User: An aspartate in a loop, just past a helix bearing phenylalanine and leucines, marks this site on a polymerase beta nucleotidyltransferase domain-containing protein from Aquificales.

Target: MRLYDFEKKALKRIFEDFDGEIYIFGSRLKNDKKGGDIDIILKPKKKLFLKDILKIQAKYFLLTDTNIDIIQYDENNPFIKEVMKNAKKLDLSSL

Starting antibody Fv: VH: EVQLVESGGGLVQPGGSLRLSCAASGFTFSYRYMSWVRQAPGKGLEWVSVIKSDGSTNYADSVKGRFTISRHNSKNTLYLQMNSLRAEDTAVYYCARNGPLFGVWGQGTTVTVSS VL: DIVMTQSPSFLSASVGDRVTITCRASQGIYFFLAWYQQKPGKAPKLLIYAADDLFSGVPSRFSGSGSGTEFTLTISSLQPEDFATYYCQQNNPSSPSTFGQGTKLEIK

Backbone model:
């Protein structure tokens, strides 16, 4: 999993009050020579509204000048079920 | 620690040119948007220009066509080339890292445009 | 360009007072709004980002609120060290950044 120090700090900040599980998937799990976007699946204990997700993404952009792609876990979504097979749980305390 | 240090300010006549530099340290410079912000004596803050991580730029209307922002990522240095200077360009020029993480501004360099 | 308008331009208050400064955007900026404090002869210091998030090391008496076009900075119990000029800044990714004209806060 490839995360720069400024990305780790931003992730800890935007999720500091988040209650649930955070998963990373996509190119950041691979050793490619490009950084790629950070792709996140949230599995919150309380369902989030779209406005909540958009604010989290905006805060990440304000902290880093880069984008983060966040989707909420949905067991009925085939794409999410497929990516969850290889997604890794993100432990904020270890960042 | 994160630091921004401006240099290159001075006294210059109207119509002249000046190049400001900003030395950055303590963060991954190439990933951050960088801005110049100026403050005329006794006046408020005026955003001047931004350069994004991909090298794209934008300018305030008041400086468009006269000022050029640039960066040298391997030297961790931001530049502002100022041409066709006018009396109203007299200000303290701050280098600022965009975005609020760490909230970093330099201490400023003074440009005075006077006959 | 997005014009940012602060009110009041000047404010005088006593230690312990609750003060409120407002900032209005000429078009919607969602919550891409920051507040800065500047003391004479010093560079600005970030207080609030994303409209309502307190920057690290900033006292909890400072708070921000708002979204869209109207935003407020509140100091819940004014302290002597809060004498300064306060600026709002919009940093919507789709447009050039702009500052409000400033609010000078004097302590009685």
């Amino acid at each position: 999993m490839r995360l720069y120090d400024f990305e780790k700090k931003a992730l800890k900040r935007i999720f500091e009050d988040f209650d649930g599980e955070i998963y990373i998937f996509g190119s950041r799990l691979k050793n490619d020579k490009k950084g790629g976007d950070i792709d996140i699946i949230l599995k919150p204990k309380k369902k989030l509204f779209l406005k909540d997700i958009l604010k989290i993404q905006a805060k990440y952009f304000l902290l880093t000048d880069t984008n983060i792609d966040i989707i909420q876990y949905d067991e009925n979504n085939p794409f999410i079920k497929e990516v969850m097979k290889n997604a890794k749980k993100l432990d904020l305390s270890s960042l | 620690e994160v630091q921004l240090v401006e240099s290159g300010g001075g006294l210059v006549q109207p119509g002249g040119s000046l190049r400001l530099s900003c030395a950055a340290s303590g963060f991954t410079f190439s990933y951050r948007y960088m801005s110049w912000v100026r403050q005329a004596p006794g006046k408020g803050l005026e955003w001047v220009s931004v350069i994004k991580s991909d090298g794209s730029t934008n300018y305030a209307d008041s400086v468009k066509g006269r000022f050029t922002i640039s960066r040298h990522n391997s030297k961790n240095t931001l530049y502002l080339q100022m041409n066709s200077l006018r009396a109203e360009d007299t200000a303290v020029y701050y280098c600022a890292r965009n975005g609020p993480l760490f909230g970093v501004w330099g201490q400023g360099t003074t440009v005075t445009v006077s006959s | 360009d997005i014009v940012m308008t602060q009110s009041p331009s000047f404010l005088s208050a006593s230690v312990g007072d609750r003060v409120t400064i407002t900032c209005r955007a000429s078009q919607g900026i969602y919550f891409f709004l920051a507040w800065y404090q500047q003391k004479p002869g010093k560079a600005p210091k970030l207080l609030i980002y994303a409209a309502d998030d307190l920057f690290s090391g900033v006292p909890s008496r400072f708070s921000g609120s708002g979204s869209g076009t109207e935003f407020t900075l509140t100091i819940s119990s004014l302290q002597p060290e809060d004498f300064a000029t306060y600026y709002c800044q919009q940093n919507n990714p789709s447009s050039p950044s702009t500052f409000g004209q400033g609010t000078k806060l004097e302590i009685k």

How do they meet?

Reply: The heavy chain (HC) meets that aspartate, target Asp65, along with Tyr4 and Phe6. The light chain (LC) reaches target Arg13, Lys55, Ala58 and Lys59, and both chains cover target Phe61, Leu62 and Leu63. Numbering is sequential along each chain. All structures and binding effects here are computed, not measured. Each variant is built on and compared with the reference, the best design so far.

User: Does HC Tyr33Met + HC Leu101Pro + LC Phe31Gly show enhanced predicted affinity over the starting design?

Reply: No, predicted affinity is greatly diminished. Originally, HC Tyr33 lies against target Phe61 and Asp65, HC Leu101 against Leu63, and LC Phe31 against Lys55 and Ala58. The variant has no reliable pose. Disturbing three loops probably costs packing, but no single substitution can be blamed.

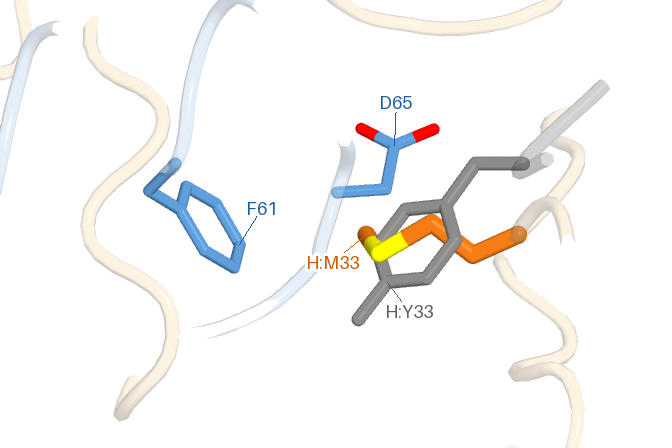
HC Tyr33Met, with the old side chain gray, the new one orange, and target Phe61 and Asp65 blue. Dashes in these pictures mark polar contacts in a single prediction; only those that persist from model to model count as bonds in the text.

User: How does LC Tyr30Ala + LC Tyr49Ile + LC Asp52Pro affect recognition?

Reply: Predicted recognition suffers. LC Tyr30 only grazes the target, but LC Tyr49 hydrogen-bonds to target Arg13 and LC Asp52 forms a salt bridge with Lys55. The new pose is uncertain, though neither replacement side chain could make those bonds.

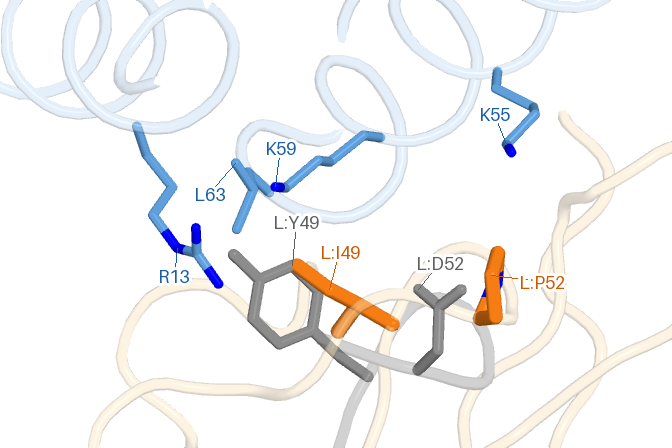
LC Tyr49Ile + LC Asp52Pro with target Arg13, Lys55, Lys59 and Leu63.

User: Is LC Pro93Arg predicted to be a stronger binder than the reference, or a weaker one?

Reply: Neither; it is predicted to bind equivalently. In CDR-L3, arginine keeps proline's contact with target Phe61 and adds a hydrogen bond to Asn67, without evident benefit. Proline stays.

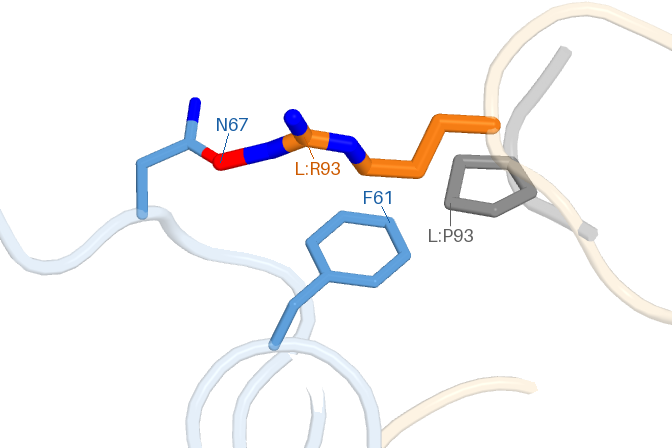
LC Pro93Arg with target Phe61 and Asn67.

User: Does LC Tyr49Val enhance modelled affinity?

Reply: No, modelled affinity is diminished. This framework tyrosine bonds to target Arg13 and rests on Leu63. The variant cannot be placed with confidence, but valine lacks the hydroxyl and probably the reach for those contacts.

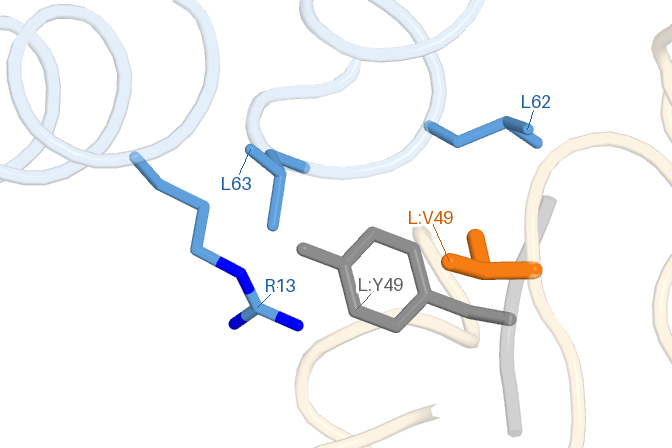
LC Tyr49Val with target Arg13, Leu62 and Leu63.

User: What does HC Gly103Asp do to recognition?

Reply: Predicted recognition improves, and this becomes the reference. The CDR-H3 glycine has no stable contact, and aspartate only brushes target Leu63. Nearby, however, HC Asn98 gains a hydrogen bond to the target Leu62 backbone and contact with Asp65, while the HC Gly99 backbone bonds to Asp65. HC Pro100 and HC Leu101 leave target Leu63, and LC Pro93 leaves Phe61. Replacing a flexible glycine may settle the loop differently.

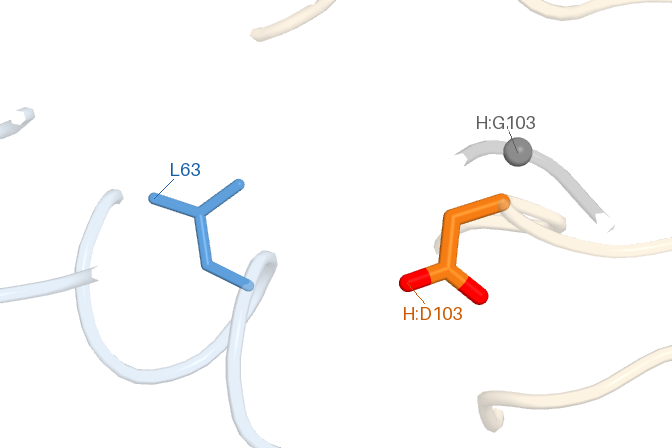
HC Gly103Asp with target Leu63.

User: Which better describes LC Asp53Arg in the predictions, a stronger binder or a weaker one?

Reply: A much weaker predicted binder. The CDR-L2 aspartate forms a salt bridge with target Lys59. Arginine yields no dependable pose, plausibly because it brings bulk and positive charge near target Lys59 and Arg13.

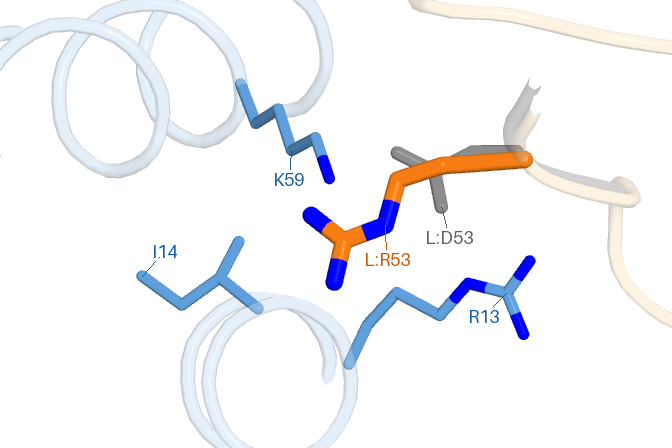
LC Asp53Arg laid onto the reference pose, with target Arg13, Ile14 and Lys59.

User: With HC Asp103 in place, does LC Pro93Arg enhance computed affinity?

Reply: No, computed affinity is sharply diminished. Proline has no steady contact here, while arginine touches target Phe61 without the earlier Asn67 bond. These contacts do not explain so large a drop, but a substitution tolerated in one background can evidently be costly in another.

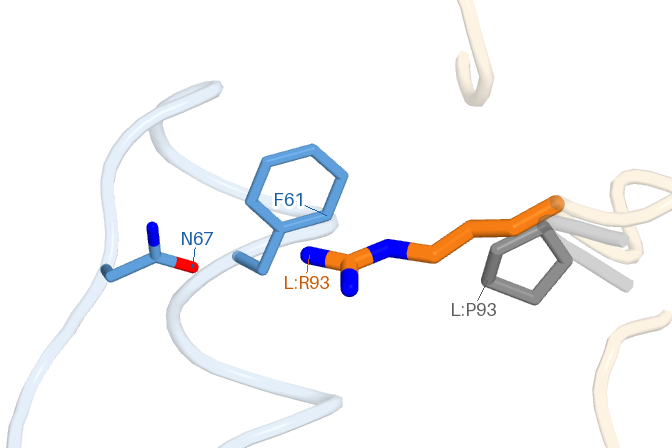
LC Pro93Arg with target Phe61 and Asn67.

User: How does recognition respond to LC Phe31Asp?

Reply: Predicted recognition suffers badly. The CDR-L1 ring lies against target Lys55 and Ala58, and aspartate leaves the pose unresolved. This patch seems to favor nonpolar packing over a charge partner for the lysine.

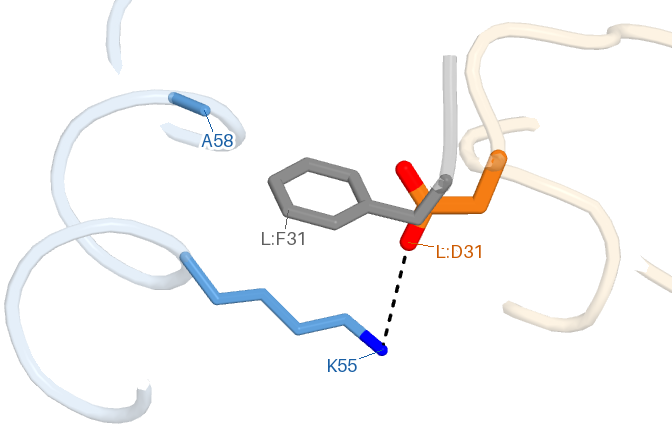
LC Phe31Asp with target Lys55 and Ala58.

User: Is HC Pro100Tyr expected to bind more strongly or more weakly?

Reply: More strongly, by prediction, and it is carried forward. Proline touches target Phe61 and Leu62, tyrosine only Phe61. HC Asn98 shifts its bond from the target Leu62 backbone to that of Leu63, and LC Pro93 regains Phe61. HC Arg32 loses its target Thr64 contact and Asp65 salt bridge. The gain may reflect a rearranged CDR-H3.

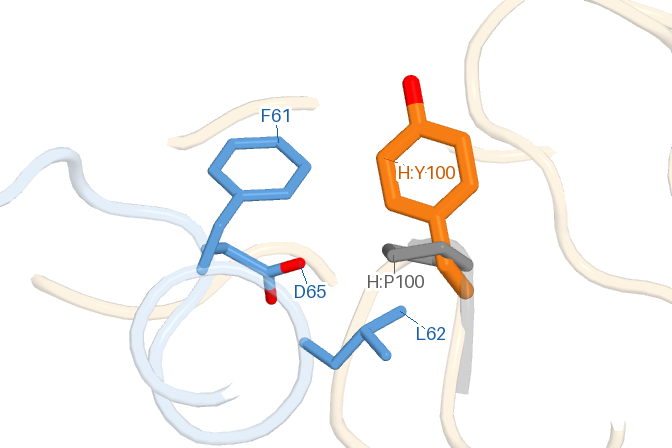
HC Pro100Tyr with target Phe61, Leu62 and Asp65.

User: Does HC Tyr31Phe show enhanced predicted affinity?

Reply: No, predicted affinity is comparable, so tyrosine stays. The CDR-H1 ring still sits against target Tyr4 and Phe6, suggesting that the lost hydrogen bond to Tyr4 contributes little.

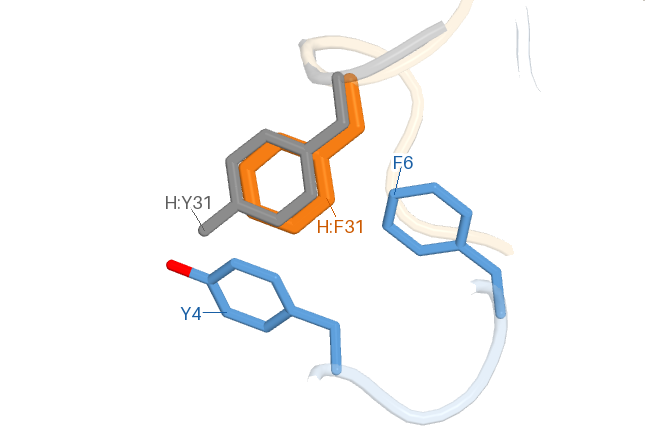
HC Tyr31Phe with target Tyr4 and Phe6.

User: What is the effect of LC Asp53Ala on recognition?

Reply: Modelled recognition looks essentially the same, and aspartate stays. Alanine gives up the salt bridge and merely grazes target Lys59. Arginine's earlier penalty therefore probably comes from its added charge or bulk.

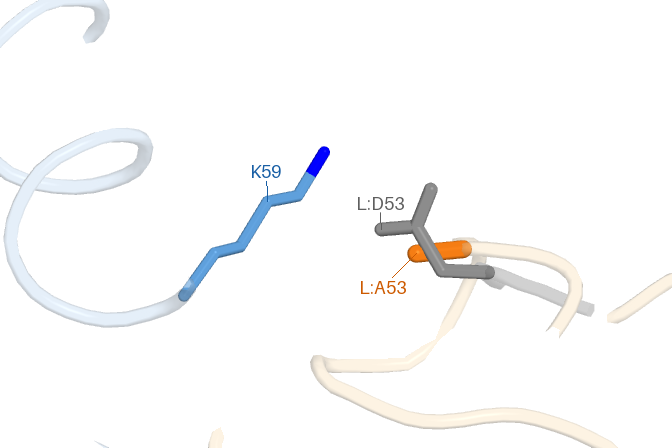
LC Asp53Ala with target Lys59.

User: Is HC Leu101Tyr a stronger or weaker binder in the predictions?

Reply: A far weaker predicted binder. Leucine now rests against target Leu62, and tyrosine gives no trustworthy pose. Its larger, rigid ring may not fit against the helix.

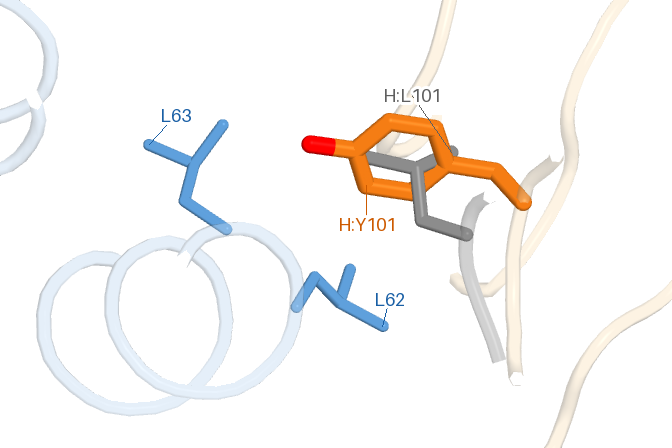
HC Leu101Tyr with target Leu62 and Leu63.

User: Does HC Tyr31Lys + HC Tyr33Asn + LC Phe55Ile enhance computed affinity?

Reply: Yes, computed affinity is enhanced, and all three enter the reference. HC Lys31 keeps the packing against target Tyr4 and Phe6 without the hydrogen bond. HC Asn33 retains contact with target Asp65 and adds a hydrogen bond, for which an amide is well suited. LC Ile55 skims target Arg13, where phenylalanine also skims Leu63. Elsewhere, LC Tyr49 gains contact with target Leu62, and LC Asp53 a salt bridge with Arg13. The credit cannot be divided among the substitutions.

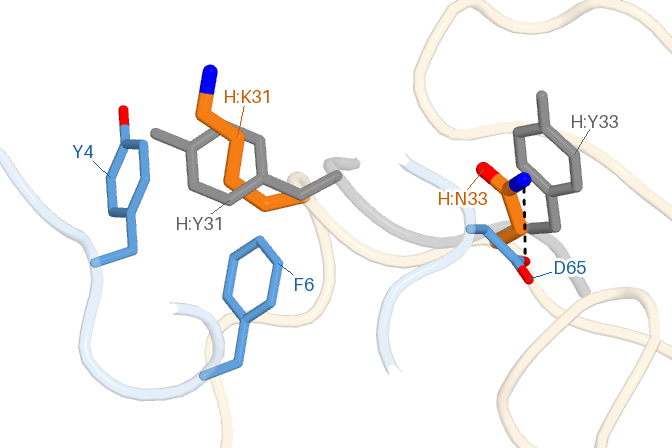
HC Tyr31Lys + HC Tyr33Asn with target Tyr4, Phe6 and Asp65.

User: How does HC Arg32Asn affect recognition?

Reply: Predicted recognition suffers severely. This CDR-H1 arginine lies against target Phe6 and hydrogen-bonds to the Leu63 backbone near the helix end. Asparagine holds no lasting contact, probably because it is too short.

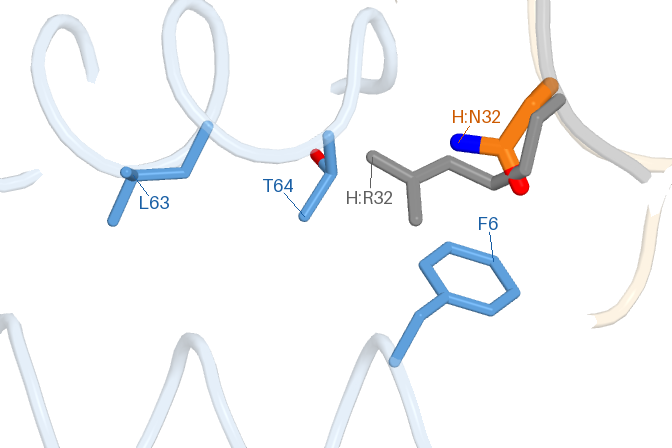
HC Arg32Asn with target Phe6, Leu63 and Thr64.

User: Is HC Asp103Lys modelled as stronger or weaker?

Reply: Neither; modelled binding is equivalent, and aspartate stays. The faint contact with target Leu63 disappears, while HC Asn98 gains a bond to the target Leu62 backbone. Since either charge serves, the earlier gain probably comes from replacing glycine.

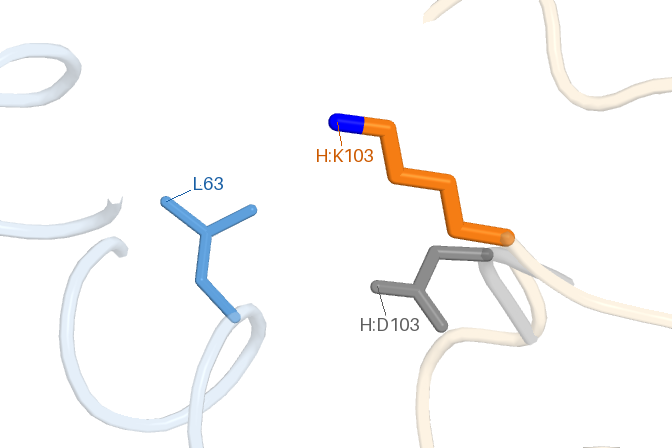
HC Asp103Lys with target Leu63.

User: Does HC Asn98Gln enhance predicted affinity?

Reply: No, predicted affinity is comparable, and asparagine stays. The longer amide still touches target Asp65 but bonds to the backbone of Leu62 and Thr64 instead of Leu63. HC Lys31 loses target Phe6, and HC Arg32 its Leu63 bond, so gains and losses may cancel.

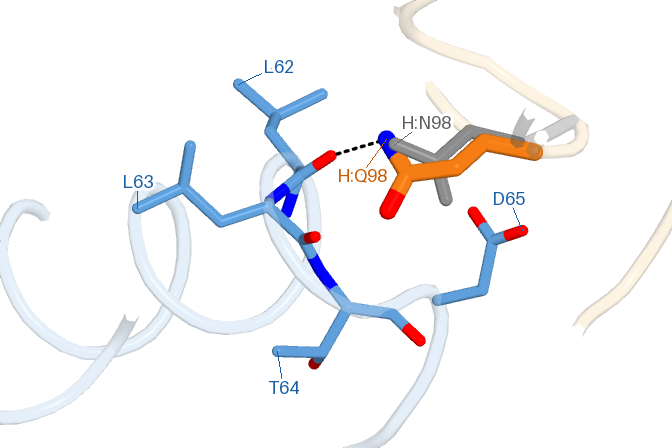
HC Asn98Gln with target Leu62, Leu63, Thr64 and Asp65.

User: What does HC Arg32Gln do to recognition?

Reply: Computed recognition suffers greatly. Glutamine keeps the contact with target Phe6 but loses the Leu63 backbone bond. HC Asn98Gln tolerates losing that bond, so arginine's positive charge near the helix end and target Asp65 may also matter.

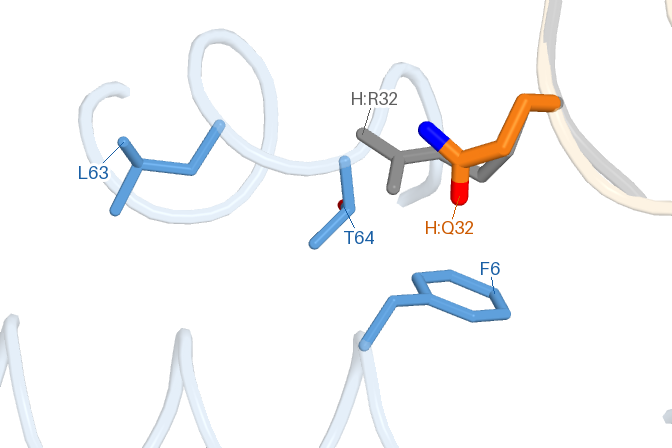
HC Arg32Gln with target Phe6, Leu63 and Thr64.

User: Which better describes HC Tyr100Arg, a stronger predicted binder or a weaker one?

Reply: Neither; it is predicted to bind equivalently, and tyrosine stays. Packing against target Phe61 gives way to glancing contacts with Phe61, Leu62 and Asp65, and LC Pro93 also loses Phe61. Tyrosine's earlier benefit may thus owe more to removing proline than to adding an aromatic ring.

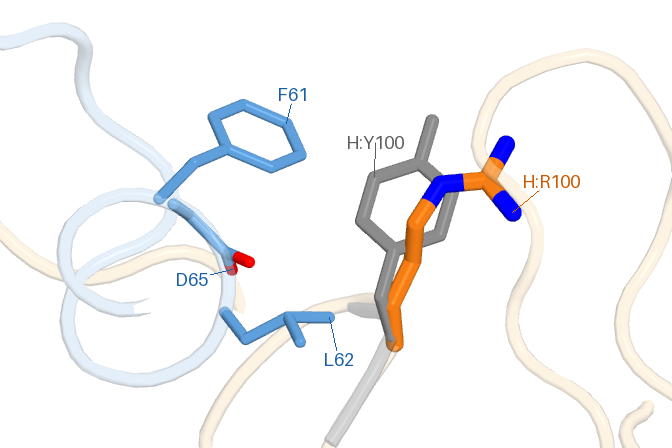
HC Tyr100Arg with target Phe61, Leu62 and Asp65.

User: Which design is best overall?

Reply: The one carrying HC Tyr31Lys + HC Tyr33Asn + HC Pro100Tyr + HC Gly103Asp + LC Phe55Ile. It is predicted to bind far better than the start, with a confidently modelled interface.

Its sequence: VH: EVQLVESGGGLVQPGGSLRLSCAASGFTFSKRNMSWVRQAPGKGLEWVSVIKSDGSTNYADSVKGRFTISRHNSKNTLYLQMNSLRAEDTAVYYCARNGYLFDVWGQGTTVTVSS VL: DIVMTQSPSFLSASVGDRVTITCRASQGIYFFLAWYQQKPGKAPKLLIYAADDLISGVPSRFSGSGSGTEFTLTISSLQPEDFATYYCQQNNPSSPSTFGQGTKLEIK

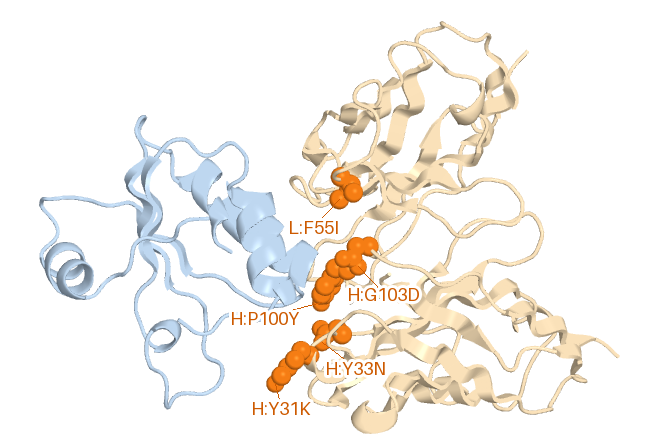
The final complex, with the target pale blue, the binder pale orange and the substituted side chains as orange spheres.

User: What does this target want from a binder?

Reply: The predictions favor hydrogen-bond donors around target Asp65 and the adjoining helix end: HC Arg32 above all, an amide at HC 98, the HC Gly99 backbone and possibly HC Asn33. Along the helix they favor nonpolar packing from HC Leu101, LC Phe31 and LC Tyr49, with LC Phe32 in contact but untested. LC Asp52 and LC Asp53 complement the target's basic residues, although alanine is tolerated at LC 53 in an earlier background. HC 31 meets target Tyr4 and Phe6 with either a ring or a lysine chain.

The predictions argue against proline at HC 100, glycine at HC 103, tyrosine at HC 101 and neutral amides at HC 32. On the light chain, they disfavor aspartate at LC 31, valine at LC 49, arginine at LC 53 and, once HC Asp103 is present, arginine at LC 93.